Interviewer: How does a binder grip a site made largely of loops, where polar backbone groups lie among hydrophobic and positively charged side chains? That is the problem on this acylphosphatase from Pasteurellaceae, and we start from a 91-residue minibinder.

The target sequence is: MTKQFFIYGRVQGVGFRYFTWKEAKKLGIKGFVRNRDDGSVEAIAQGSEEQLESFEQWLRLGPVTANVERVIVNAHKEISDEDFSVIRD

The starting binder is: MSPEELVKDFVKKLVNAKSDKEGTEVTMDFRVKLRAIKDGAGSSRVLELLWRAAREKMGLSDDQLNSLLNEPEMYKVFAPIIKKNKKKVNQ

Designer: In general, it has to cover nonpolar surface while replacing the hydrogen bonds that buried polar groups would otherwise make with water. All the structures and binding effects we discuss are computed predictions, not laboratory measurements. Each design is compared with the baseline, meaning the best design so far.

Interviewer: What does Arg31Met, in the binder's second helix, do?

Designer: It is expected to reduce affinity. Arg31 only grazes the target's Val64, yet with methionine the binder cannot be placed reliably on the target. So faint a contact does not explain the loss. Arginine stays.

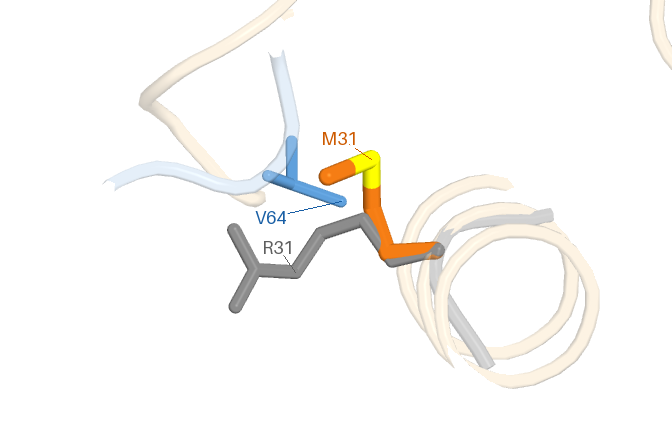
Arg31Met overlaid on the baseline pose near target Val64, with the old side chain gray, the new one orange and target residues blue. Dashes in these pictures mark polar contacts in a single prediction; the discussion ignores those that don't recur across predictions.

Interviewer: And Arg35Phe, a turn along that helix?

Designer: A predicted loss, so it is dropped. Arg35 rests against the target's Leu61 and Val64 and hydrogen-bonds to the backbone of Gly62. The phenylalanine design has no dependable binding geometry. A ring offers nonpolar surface but cannot donate that hydrogen bond, which may be the trouble.

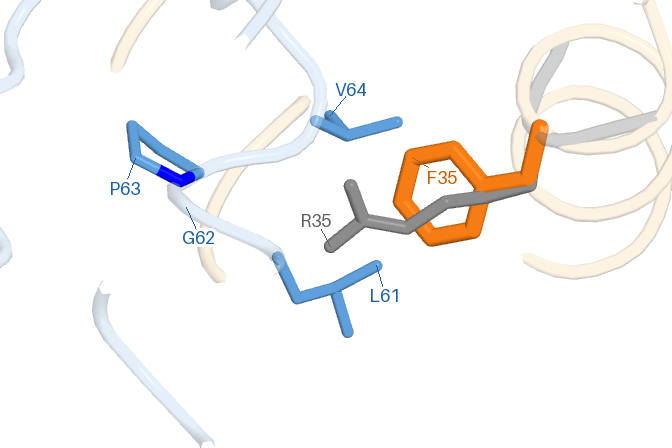
Arg35Phe overlaid on the baseline pose, with target Leu61, Gly62, Pro63 and Val64.

Interviewer: What about Leu47Asp, in the third helix?

Designer: It is predicted to diminish binding. Leu47 lies against the target's Thr65, and with aspartate the binder's placement becomes uncertain. A short, charged side chain probably covers that threonine poorly and is costly to remove from water. Leucine is retained.

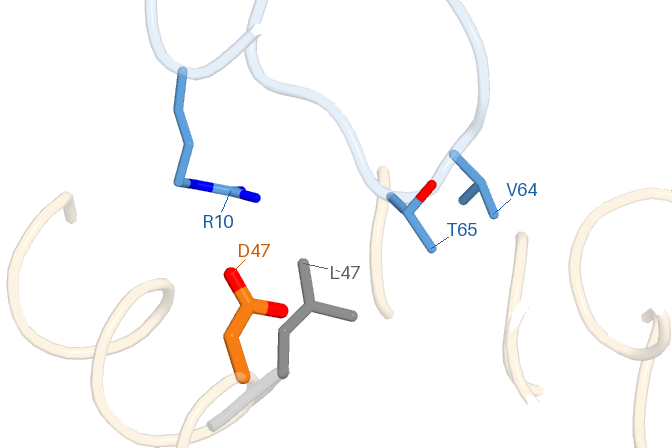
Leu47Asp overlaid on the baseline pose, with target Arg10, Val64 and Thr65.

Interviewer: How does Trp51Arg, in the same helix, fare?

Designer: The modelled interface improves, and this becomes the baseline. Tryptophan only brushes the target's Thr65, while arginine makes light contact with Gly13 and Val14 as well. Meanwhile, the binder's Asn66 loses its hydrogen bond and packing with Thr65. A flexible, polar side chain may suit these loops better, though the contacts alone hardly account for the gain.

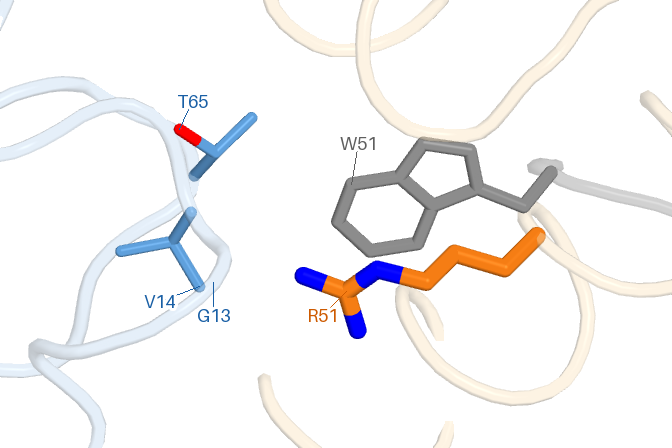
Trp51Arg beside target Gly13, Val14 and Thr65.

Interviewer: What happens with Asp20Val, in the second helix?

Designer: Predicted binding is essentially unchanged. Neither side chain has a persistent contact with the target, which is probably why swapping a charge for a hydrophobic group matters so little. The baseline keeps Asp20.

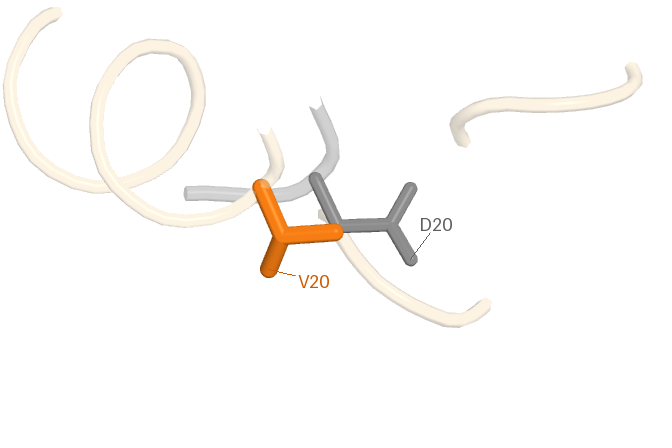
Asp20Val, with no target residue near enough to draw.

Interviewer: And Arg35Trp?

Designer: It is expected to reduce affinity sharply. Arginine's contacts with target Leu61, Gly62 and Val64 give way to a complex too uncertain to interpret. Tryptophan does have a hydrogen-bond donor, but it is fixed in a bulky ring and presumably cannot reach the backbone as arginine's flexible tip does. Arg35 stays.

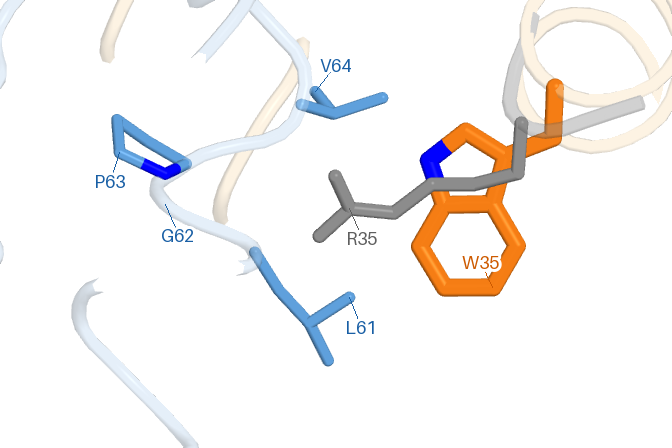
Arg35Trp with target Leu61, Gly62, Pro63 and Val64.

Interviewer: In the fourth helix, what does Asn70Asp do?

Designer: It brings a large predicted loss and is discarded. Asn70 nestles against the target's Phe19 and Pro63, hydrogen-bonding to Thr65 and the backbone of Val64. With aspartate, no reliable arrangement emerges. The side chains are nearly the same shape, so the likely cause is chemical: an amide that can donate hydrogen bonds becomes a charged group that only accepts them.

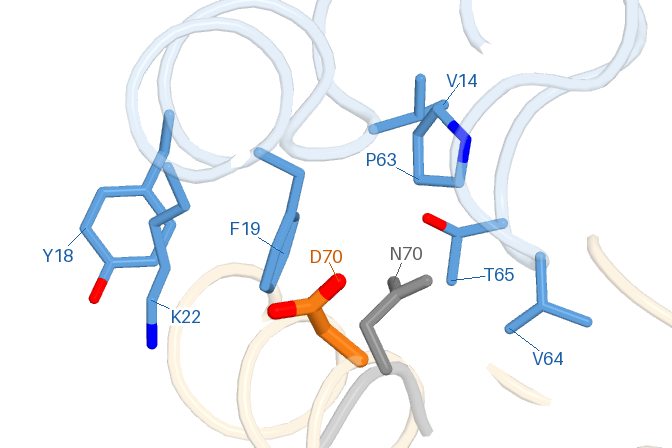
Asn70Asp overlaid on the baseline pose, with target residues including Phe19, Pro63, Val64 and Thr65.

Interviewer: What about Asn66Ile, a turn earlier?

Designer: That is predicted to boost binding greatly, so Ile66 joins Arg51 in the baseline. Both asparagine and isoleucine sit against the target's Val14, but isoleucine is plausibly the better partner for a nonpolar side chain. New hydrogen bonds also appear, from binder Arg35 to the target backbone at Pro63 and from binder Arg51 to the backbone at Gly13. Part of the benefit may therefore come from the whole binder seating better.

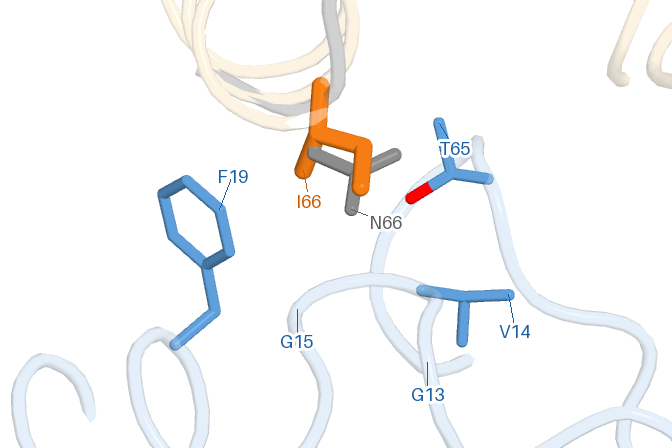
Asn66Ile among target Gly13, Val14, Gly15, Phe19 and Thr65.

Interviewer: How about Gly42Ala, in the third helix?

Designer: Expected affinity stays about level. Alanine generally favors a helix more than glycine does, but neither residue steadily engages the target here, and any added stability brings no evident benefit. The edit is not carried forward.

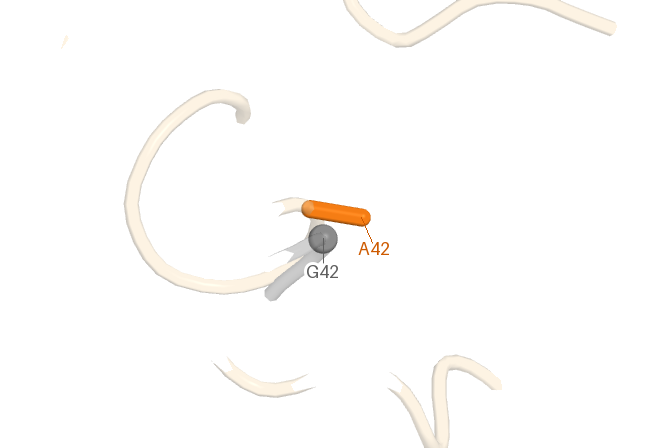
Gly42Ala, with no target residue within drawing distance.

Interviewer: What comes of Arg35Asn?

Designer: The modelled interface deteriorates badly, so arginine remains. Asparagine just skims the target's Val64, losing the contact with Leu61 and the hydrogen bonds to the Gly62 and Pro63 backbone. The binder's Arg31, which in this baseline leans on Val64, loses that packing too. Asparagine can donate hydrogen bonds, but it seems too short to deliver them here.

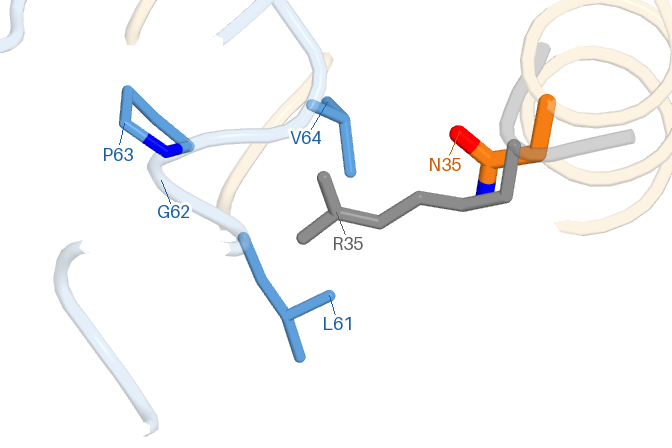
Arg35Asn beside target Leu61, Gly62, Pro63 and Val64.

Interviewer: And Arg35Leu?

Designer: It is predicted to diminish binding and is set aside. Leucine still presses against the target's Val64, but the Leu61 contact and the backbone hydrogen bonds disappear, as does binder Arg31's packing against Val64. Together, the replacements suggest that this position needs arginine's combination of a long, flexible stem and a hydrogen-bonding tip.

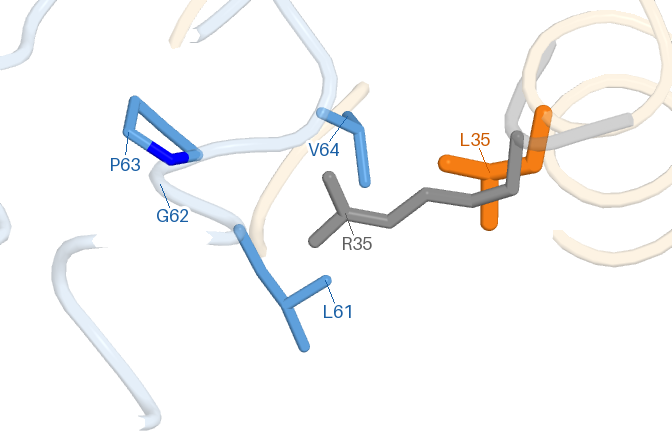
Arg35Leu with target Leu61, Gly62, Pro63 and Val64.

Interviewer: What does Leu69Ala do in the fourth helix?

Designer: It is expected to enhance affinity, and Ala69 enters the baseline. Leucine lies against the target's Thr65, whereas alanine only lightly meets Val64 and Thr65. Binder Arg35 also loses its hydrogen bond to the target's Pro63 backbone. These thinner contacts do not explain a gain. Perhaps the smaller side chain relieves crowding, but that is conjecture.

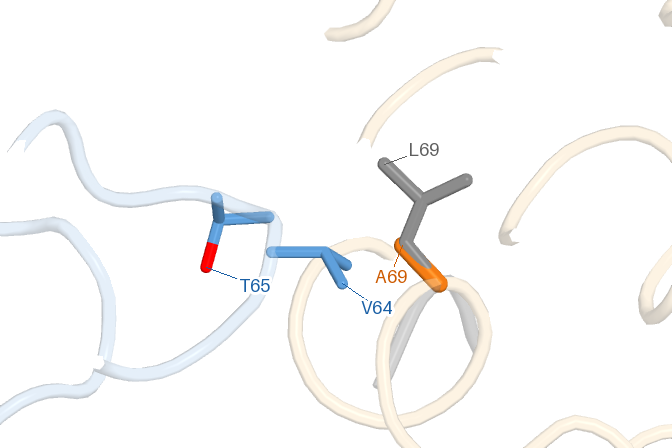
Leu69Ala next to target Val64 and Thr65.

Interviewer: How does Arg51Glu fare?

Designer: A large predicted loss, so Arg51 stays. Glutamate gives up the hydrogen bond to the target's Gly13 backbone and forms a salt bridge with its Arg10. That sounds attractive, but the binder's Ser43 and Ser44 both lose their hydrogen bonds to Arg10. The new charge may draw that arginine away from its existing partners, costing more than the salt bridge returns.

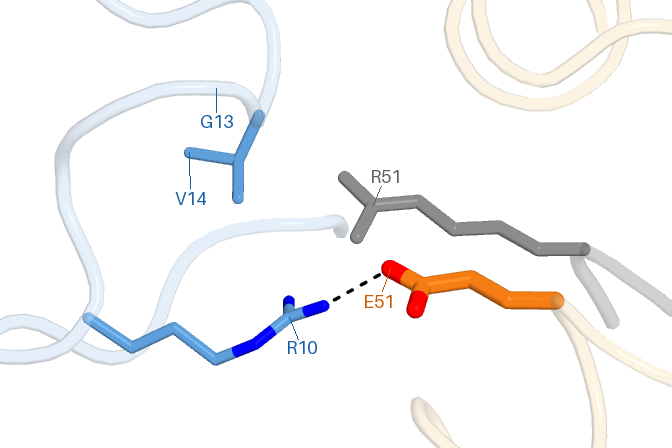
Arg51Glu with target Arg10, Gly13 and Val14.

Interviewer: And Leu34Gly, in the second helix?

Designer: It is expected to reduce affinity substantially. Leu34 fits against the target's Val64, which glycine scarcely reaches, and binder Arg31 loses its hold on the same valine. A new contact between binder Ser43 and target Asn67 does not compensate. Glycine probably leaves a gap in the hydrophobic packing and may loosen the helix as well. Leucine is kept.

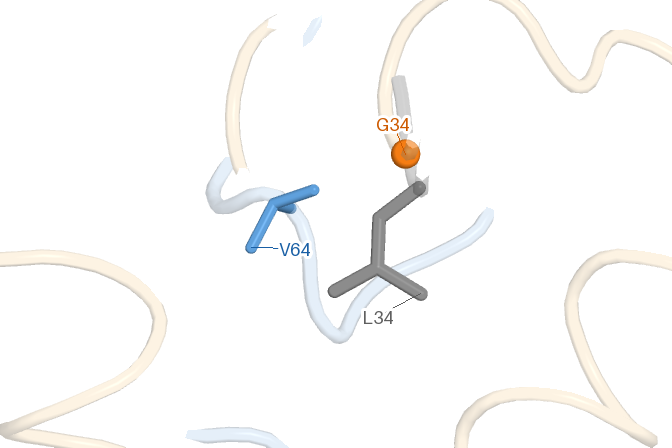
Leu34Gly beside target Val64.

Interviewer: What about Glu71Pro, in the loop after the fourth helix?

Designer: The modelled interface deteriorates severely, and the baseline stands. Glu71 lies along the target's Phe19 and forms a salt bridge with Lys22, while the proline design has no trustworthy placement. Proline removes the negative charge and restricts the backbone, and either effect could be responsible.

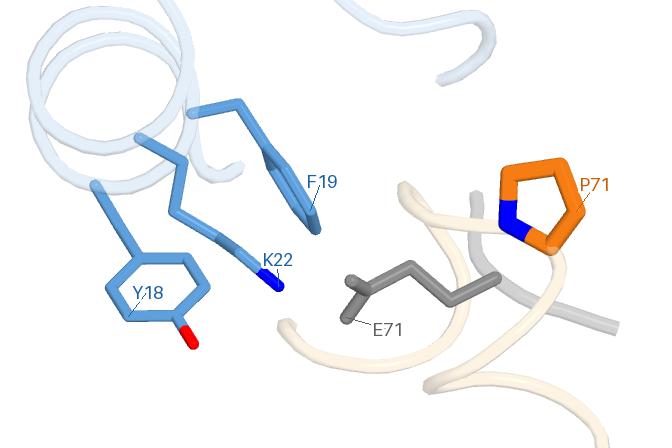
Glu71Pro overlaid on the baseline pose, with target Tyr18, Phe19 and Lys22.

Interviewer: What happens with Asn70Thr?

Designer: It is predicted to diminish binding greatly. Asparagine fits among target Phe19, Pro63, Val64 and Thr65, but with threonine the binding geometry is unresolved. Threonine is polar, yet shorter and branched near the backbone. Taken with the aspartate result, this suggests that both the reach and the hydrogen-bonding pattern of the amide matter. Asn70 remains.

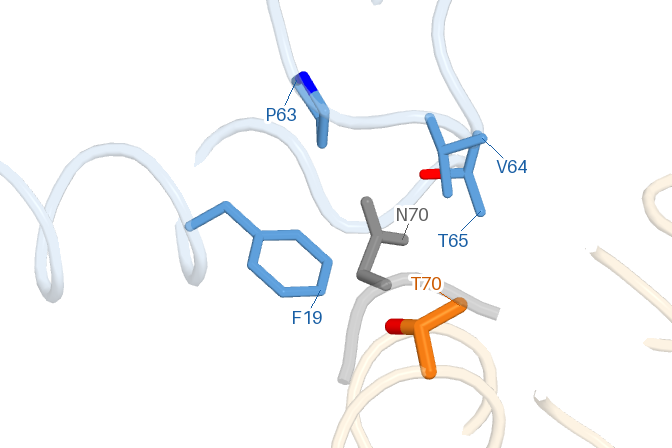
Asn70Thr among target Phe19, Pro63, Val64 and Thr65.

Interviewer: And Asp20Pro?

Designer: There is no appreciable change in predicted binding, and the edit is not adopted. Like aspartate and valine, proline makes no lasting contact with the target from here. It often disrupts helices, but seems tolerated this early in the second helix.

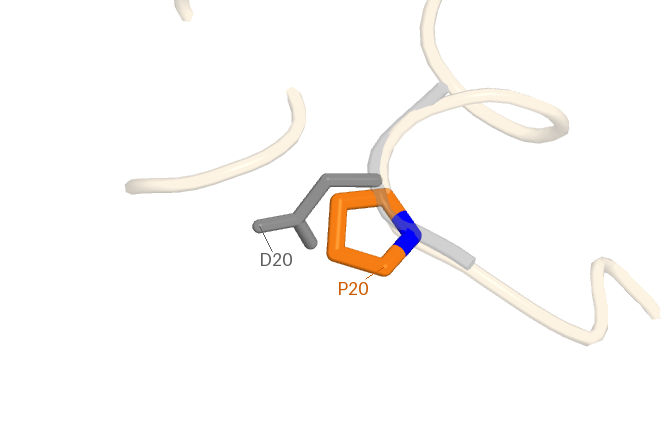
Asp20Pro, with no target residue close enough to show.

Interviewer: Which design is best overall?

Designer: The one carrying Trp51Arg, Asn66Ile and Leu69Ala. It shows a large predicted gain over the start, and its interface is modelled with confidence.

Its sequence is: MSPEELVKDFVKKLVNAKSDKEGTEVTMDFRVKLRAIKDGAGSSRVLELLRRAAREKMGLSDDQLISLANEPEMYKVFAPIIKKNKKKVNQ

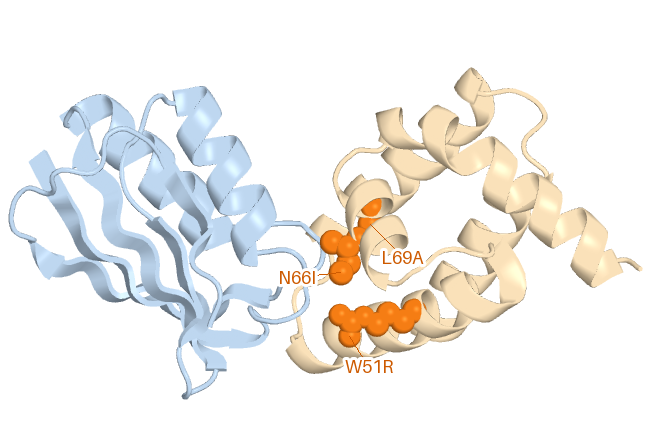
The whole final complex, with the target pale blue, the binder pale orange and the side chains that differ from the start as orange spheres.

Interviewer: So what does this target want from a binder?

Designer: The predictions favor hydrogen bonds to its loop backbone, surrounded by nonpolar packing. On the binder, that means a long, flexible donor at Arg35, which in the final design reaches the target backbone at Leu61 and Gly62, and another at Arg51, reaching Gly13. It also means a neutral amide at Asn70, bonding to target Val64 and Thr65.

For packing, they favor hydrophobic side chains at binder Leu34, Leu47 and Ile66, which between them cover target Val64, Thr65 and Val14, with binder Arg31 also against Val64. Position 69 does better with a small alanine than with leucine. As for the target's positive charges, Lys22 pairs with the binder's acidic Glu71, and Arg10 with the hydroxyls of binder Ser43 and Ser44.

The predictions argue against aromatic or shorter side chains at binder position 35, aspartate or threonine at 70, methionine at 31, glycine at 34 and proline at 71. They also disfavor acids at 47 and 51, even with the target's Arg10 nearby. The edits at 20 and 42, which have no steady contact with the target, make little predicted difference.